Designing a minibinder for dynein light chain

The target is dynein light chain from Plagiorchiida: MTEGKPSVKSSDMPDDMREEVLKIAVDALKNSDVEKDIAGGLKESLDQKYGPNWHCVVGKHFGSKVSHEAGTFLFFYIGNRAFQVYKFG

The starting binder is: SDKVLRVILKIPDLDSPDPGKLVIVKVEFVEKPSGLASLSLKSEKDSITMVADNKKDVIEMLKQPIEYIEENGLGEHSHAFFEALKRSLEILEQ

Co-folded model of the target and the binder:
Amino acid sequence: MTEGKPSVKSSDMPDDMREEVLKIAVDALKNSDVEKDIAGGLKESLDQKYGPNWHCVVGKHFGSKVSHEAGTFLFFYIGNRAFQVYKFG
Amino acid sequence: SDKVLRVILKIPDLDSPDPGKLVIVKVEFVEKPSGLASLSLKSEKDSITMVADNKKDVIEMLKQPIEYIEENGLGEHSHAFFEALKRSLEILEQ
């Protein structure tokens, strides 16, 4: 049915980048419901589109506080799954 | 070929009224030939999967939820899941 609209909890990404990353995450969920596949696919897409060193976290019930490159942080939910992406390094 | 480490952690469930109850947390660490690394922790109620370019970066990612909980309290996390995060860090840093 519906998979839930992404709900952004925290971000310093520019608006156009944030919207594109949310689309990538939704697409990753369409391709798998296994967290490792979702997180791996998300990282692969971000590395390809925005350069290397992306860190991707997918799960339930985790906190969000990380060091990151400016403009690269996004923490959001789709349904009951939390997503956190950022560049560091 | 992939390097895979799988560990099952059995941690006392301090949130349960049953004094003998254990939380089972399945830990999986995978390191691909390219260096791409992932760490997954899964229990009945909680999950987290971290993916980064290499093992060192996954270790640093793992420290962050641990530090978050230490600074802010468990929040929605179980005590057992917090212990599992710490144990996973010890295992990876060996």

All structures and binding effects here are predictions, not measurements, and may be mistaken.

Q: What does p.Met61Ile, in the binder's first helix, do to the starting design, our initial baseline?

A: The modelled interaction is essentially unchanged, so the baseline stays. Methionine lies against target His55 and Cys56, while the shorter isoleucine keeps only His55. The Cys56 contact appears dispensable.

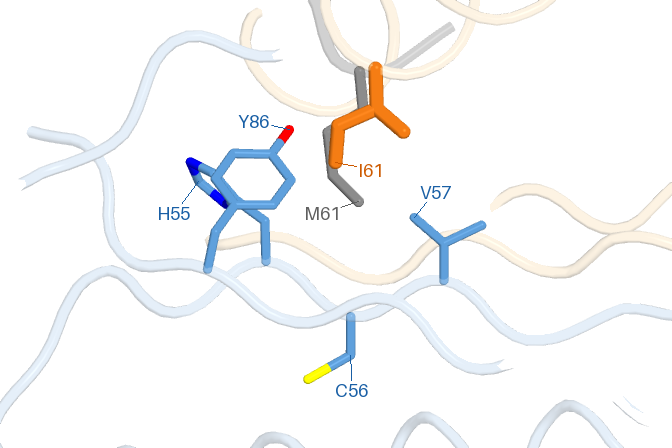
Binder mutation p.Met61Ile near target His55 and Cys56, with the old side chain gray, the new one orange and target residues blue. Only one of the repeated predictions is pictured each time, with dashes for its possible hydrogen bonds; some don't hold up in repeat predictions, and the text doesn't count them.

Q: What about p.Val51Asn, in the binder's fourth strand?

A: The binder is predicted to bind far more weakly, and the mutation is dropped. Val51 pairs its backbone with target Cys56 and rests its side chain on Ala39, Gly40 and Lys43 of a target helix. With asparagine, no reliable bound structure emerges. This largely nonpolar patch probably cannot satisfy a polar amide.

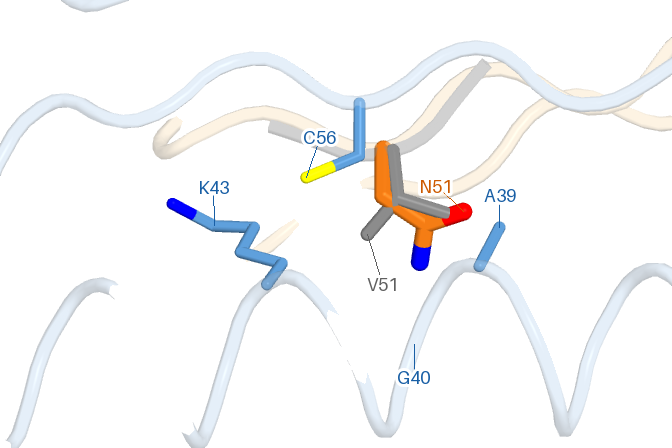
Binder mutation p.Val51Asn near target Ala39, Gly40, Lys43 and Cys56.

Q: How do p.Glu28Ile and p.Ser47Glu, in the second and fourth strands, fare together?

A: The modelled interaction gets weaker, and neither is kept. Ile28 gives up glutamate's salt bridge to target Lys36. Glu47 still pairs with the backbone of target Lys60, but replaces serine's hydrogen bond to target Glu35 with a nearby like charge. Binder Thr49 also loses its hydrogen bond to Glu35. Either mutation could account for the loss.

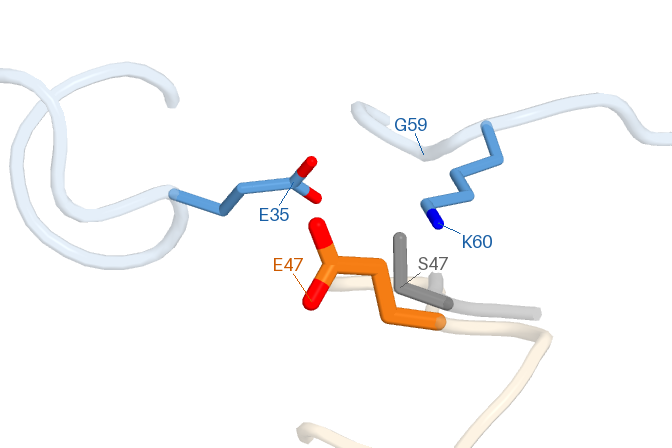
Binder mutation p.Ser47Glu near target Glu35 and Lys60.

Q: What happens with p.Val51Ile and p.Ala52Leu, neighbors in the fourth strand?

A: Predicted binding becomes much weaker, so the baseline holds. Ile51 keeps the backbone pairing but trades target Gly40 for Lys36. Leu52 touches target His55, as alanine does, while binder Met61 shifts from His55 and Cys56 to Val57 and Tyr86. The extra bulk may disturb a close fit, though this step cannot say which residue is responsible.

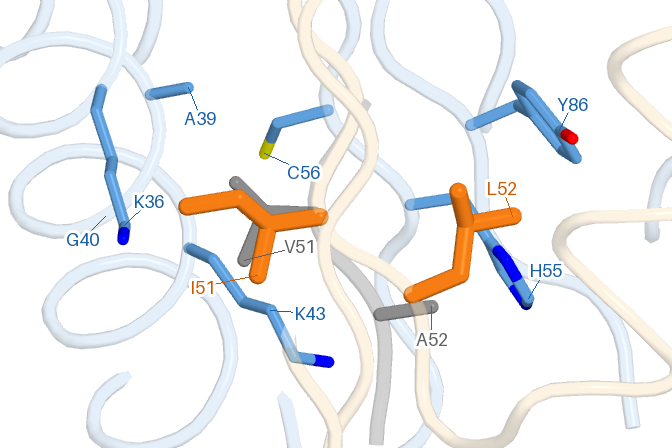
Binder mutations p.Val51Ile and p.Ala52Leu near target Lys36, Ala39, Gly40, Lys43 and His55.

Q: What follows from the loop mutations p.Ser34Asn and p.His77Gln?

A: The binder is predicted to bind more tightly, and both enter the baseline. Position 34 has no lasting target contact before or after. Gln77 preserves histidine's hydrogen bond to the backbone of target His61 but lets go of Phe62, and binder Glu71 loses its salt bridge to target Lys65. These contacts do not explain the gain.

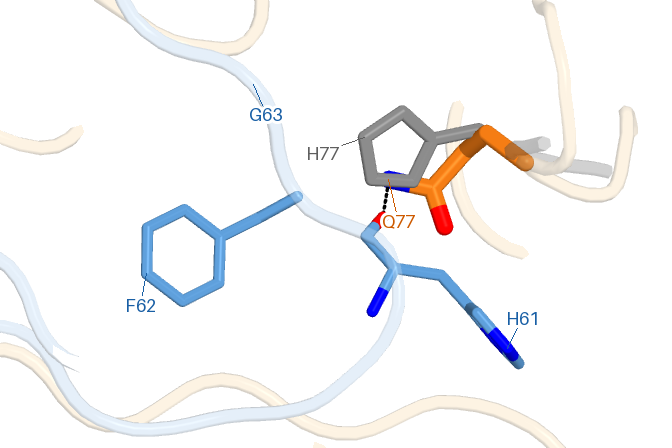
Binder mutation p.His77Gln near target His61 and Phe62.

Q: How does this baseline respond to p.Glu28Lys and p.Ala52Arg?

A: The modelled interaction gets far weaker, and both are discarded. No dependable complex is predicted, so any explanation rests on the old contacts. Lys28 would put a positive charge where glutamate pairs with target Lys36, and Arg52 would put a long side chain where alanine meets target His55. Repulsion, crowding or both are plausible.

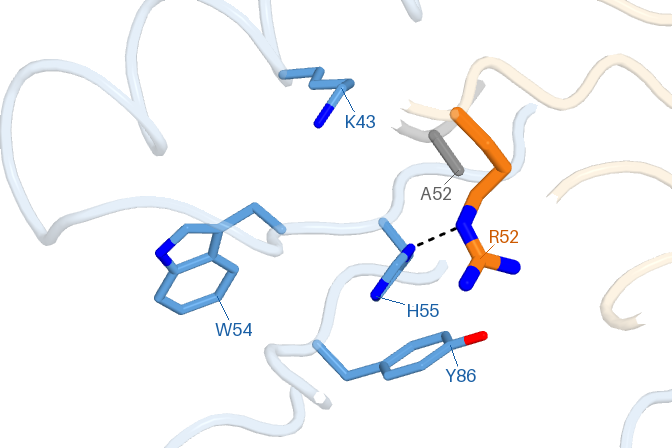
Binder mutation p.Ala52Arg near target Trp54, His55 and Tyr86.

Q: What is the effect of p.Ile48Thr, in the fourth strand?

A: Weaker binding is predicted, and isoleucine stays. It nestles against target Val57 and Phe62, whereas threonine only grazes them and their neighbors. A smaller, more polar side chain probably covers this hydrophobic surface less well.

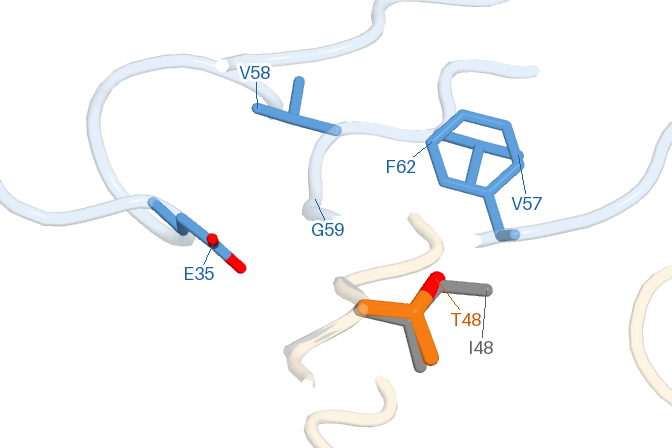
Binder mutation p.Ile48Thr near target Val57 and Phe62.

Q: What if p.Thr49Met in that strand is combined with p.Met61Phe in the first helix?

A: The binder is predicted to bind much more weakly, and the pair is set aside. Met49 still pairs with the backbone of target Val58 and touches Glu35 and Lys36, but lacks the hydroxyl that bonds to Glu35. Phe61 contacts target Val57 instead of His55, and binder Val51 loses touch with target Gly40. The missing hydrogen bond and the added bulk could each contribute.

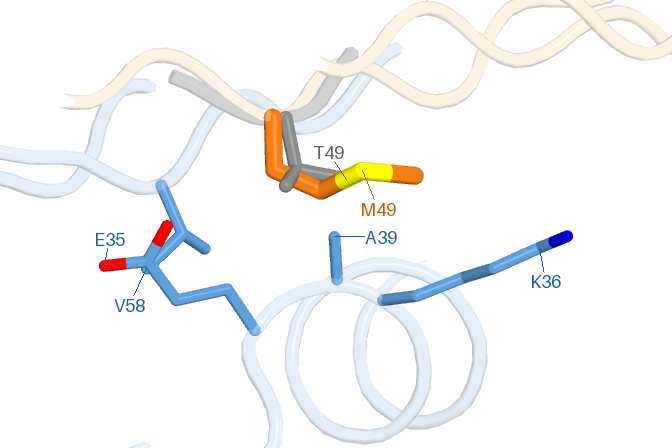
Binder mutation p.Thr49Met near target Glu35, Lys36 and Val58.

Q: What comes of p.Val30Glu in the second strand with p.Tyr68Gln in the first helix?

A: The modelled interaction stays about the same, as does the baseline. Glu30 turns a glancing contact with target Lys36 into a salt bridge. Gln68 leaves target Gly63 and Ser64 for Lys65, which regains its salt bridge with binder Glu71. The new charge pairs may be worth little in water, or may offset the lost tyrosine contacts.

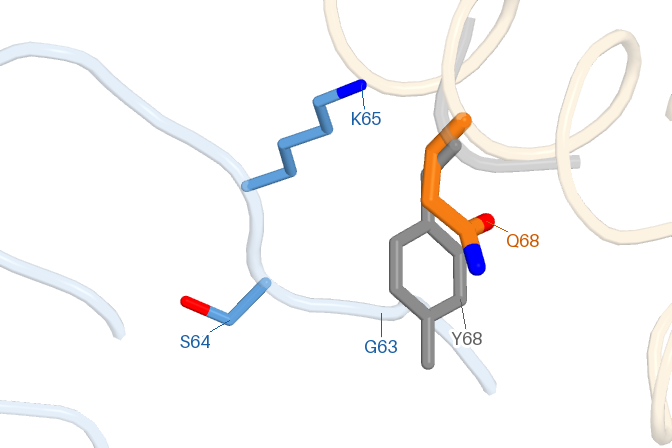
Binder mutation p.Tyr68Gln near target Gly63, Ser64 and Lys65.

Q: How do p.Asp57Ser and p.Pro65Tyr, both in the first helix, compare with the baseline?

A: Predicted binding is about level, and neither is adopted. Ser57 retains little of aspartate's contact with target His55. Tyr65 settles against target Phe62 and Gly63, where proline only skims Gly63 and Ser64. A loss and a gain may cancel, or both may be minor.

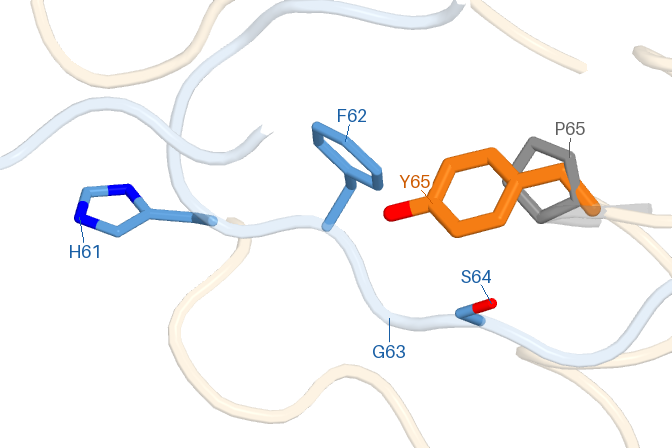
Binder mutation p.Pro65Tyr near target Phe62, Gly63 and Ser64.

Q: What does p.Asp46Ser do in the loop before the fourth strand?

A: The modelled interaction gets weaker, so aspartate remains. Asp46 forms a hydrogen bond with target His61, while serine merely brushes Lys60 and His61. Aspartate's reach and charge probably suit that histidine better.

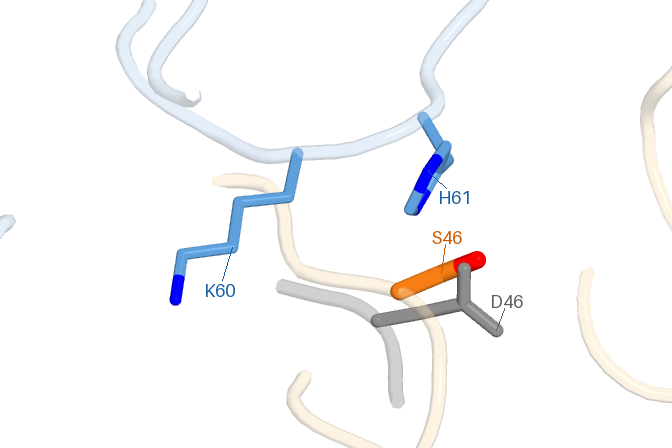
Binder mutation p.Asp46Ser near target Lys60 and His61.

Q: And what about p.Asp46Gln together with p.Ile48Val?

A: This design is predicted to bind more weakly and is not carried forward. Gln46 bonds to the backbone of target His61 in place of aspartate's bond to that residue. Val48 keeps target Phe62 but no longer rests on Val57. Both changes echo the single mutations at these positions, though their shares cannot be separated.

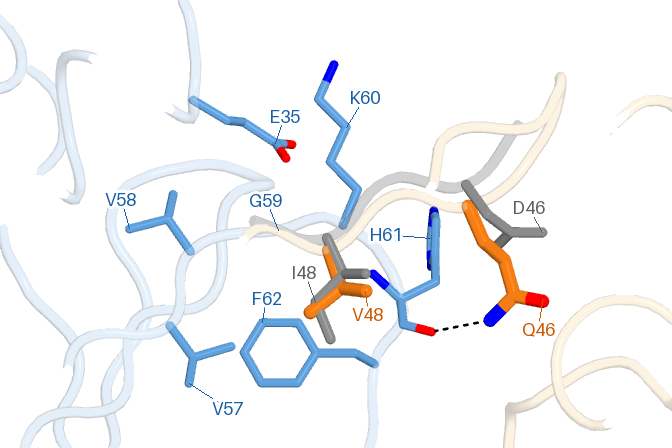
Binder mutations p.Asp46Gln and p.Ile48Val near target Val57, His61 and Phe62.

Q: What does p.Pro65Ile do by itself in the first helix?

A: The modelled interaction gets stronger, giving a new baseline. Like proline, Ile65 touches the target only lightly, at Gly63, Ser64 and now Val57. The new contacts lie mainly elsewhere: binder Ile48 and Thr49 gain backbone hydrogen bonds to target Glu35, and Thr49 reaches Ala39. Isoleucine may help the strand seat indirectly. Removing proline from a helix may not be the whole reason, since the step with Tyr65 and Ser57 brings no gain.

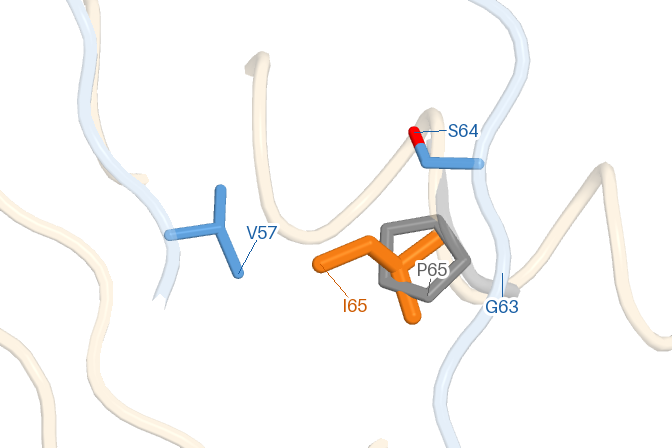
Binder mutation p.Pro65Ile near target Val57, Gly63 and Ser64.

Q: How does p.Ala52Lys fare alone?

A: Far weaker binding is predicted, and alanine is retained. Its small methyl group sits against target His55, while lysine leaves the binder without a trustworthy placement. This step isolates position 52 and, alongside the leucine and arginine designs, suggests there is little room here.

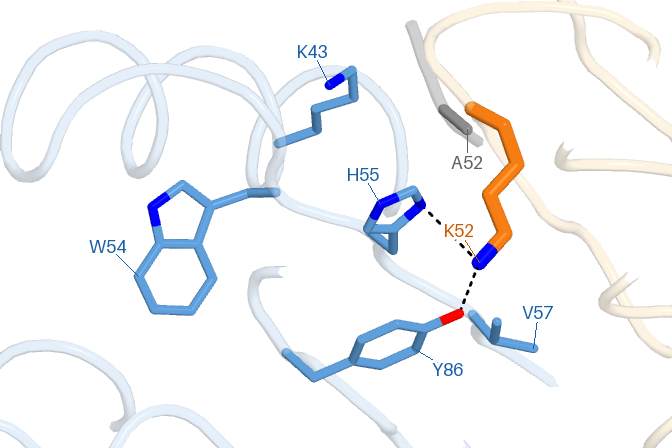
Binder mutation p.Ala52Lys near target Trp54, His55 and Tyr86.

Q: What results from p.Glu60Arg in the first helix and p.Glu76Lys in a loop?

A: The binder is predicted to bind more tightly, and both join the baseline. Glu60 has no stable target contact, but arginine forms a hydrogen bond with target His55 and lies against Phe88. Lys76 touches target His61 just as glutamate does. The contacts point toward Arg60, although neither mutation is tested alone.

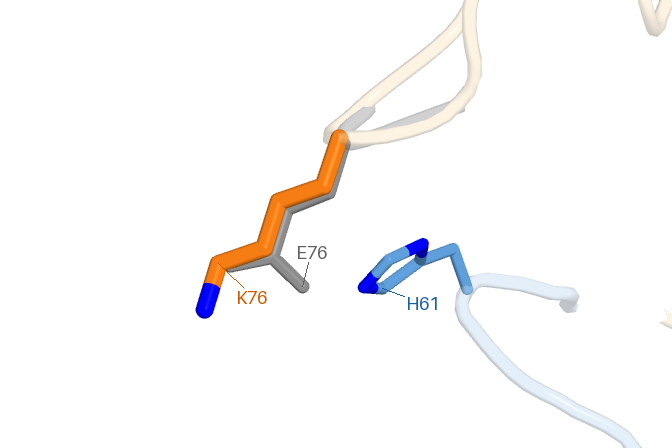
Binder mutation p.Glu76Lys near target His61.

Q: What happens with p.Ala52Glu and p.Gln77Ser?

A: The modelled interaction gets much weaker, and the baseline stands. Glu52 adds a hydrogen bond to target His55, and Ser77 keeps the bond to the His61 backbone. However, binder Ile48 and Thr49 lose their backbone bonds to target Glu35, and Thr49 leaves Ala39. A larger residue at 52 may unseat the strand despite its new bond, though Ser77 could also contribute.

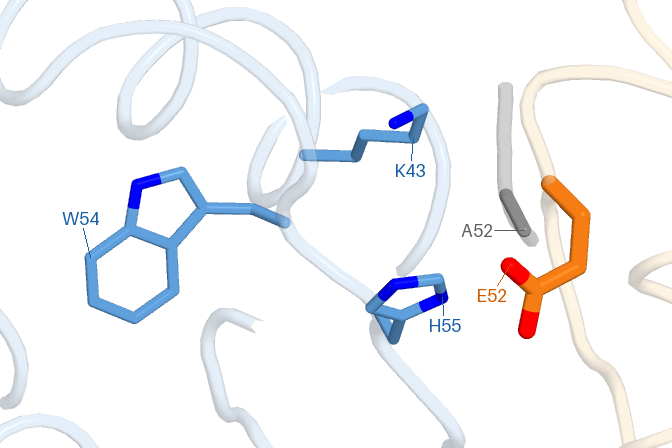
Binder mutation p.Ala52Glu near target Lys43, Trp54 and His55.

The best design carries p.Ser34Asn, p.Glu60Arg, p.Pro65Ile, p.Glu76Lys and p.His77Gln. It is predicted to bind far more tightly than the starting design, with a confidently modelled interface.

Its sequence is: SDKVLRVILKIPDLDSPDPGKLVIVKVEFVEKPNGLASLSLKSEKDSITMVADNKKDVIRMLKQIIEYIEENGLGKQSHAFFEALKRSLEILEQ

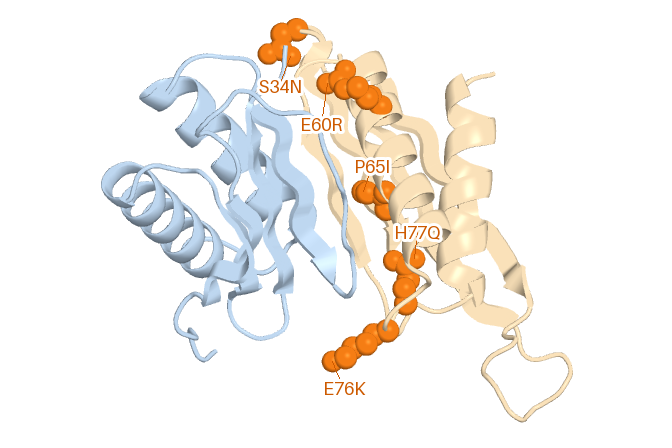
The final complex, with the target pale blue, the binder pale orange and side chains that differ from the start shown as orange spheres.

For this target, the predictions favor a binder strand whose residues 47, 49 and 51 pair with the backbone of target Lys60, Val58 and Cys56. Along it, they favor hydroxyls at 47 and 49 for target Glu35, hydrophobic isoleucine at 48 for Val57 and Phe62, compact nonpolar valine at 51 for Ala39, Gly40 and Lys43, and small alanine at 52 beside His55. Binder Asp46 serves target His61, and binder Glu28 complements target Lys36, though the evidence for 28, 47 and 49 comes only from paired mutations.

The predicted gains come from outside that strand: isoleucine at binder position 65, Arg60 with Lys76, and Gln77 with Asn34. The predictions argue against enlarging residue 52, putting a polar residue at 51, shrinking 48, replacing Asp46, or placing like charges beside target Glu35 and Lys36.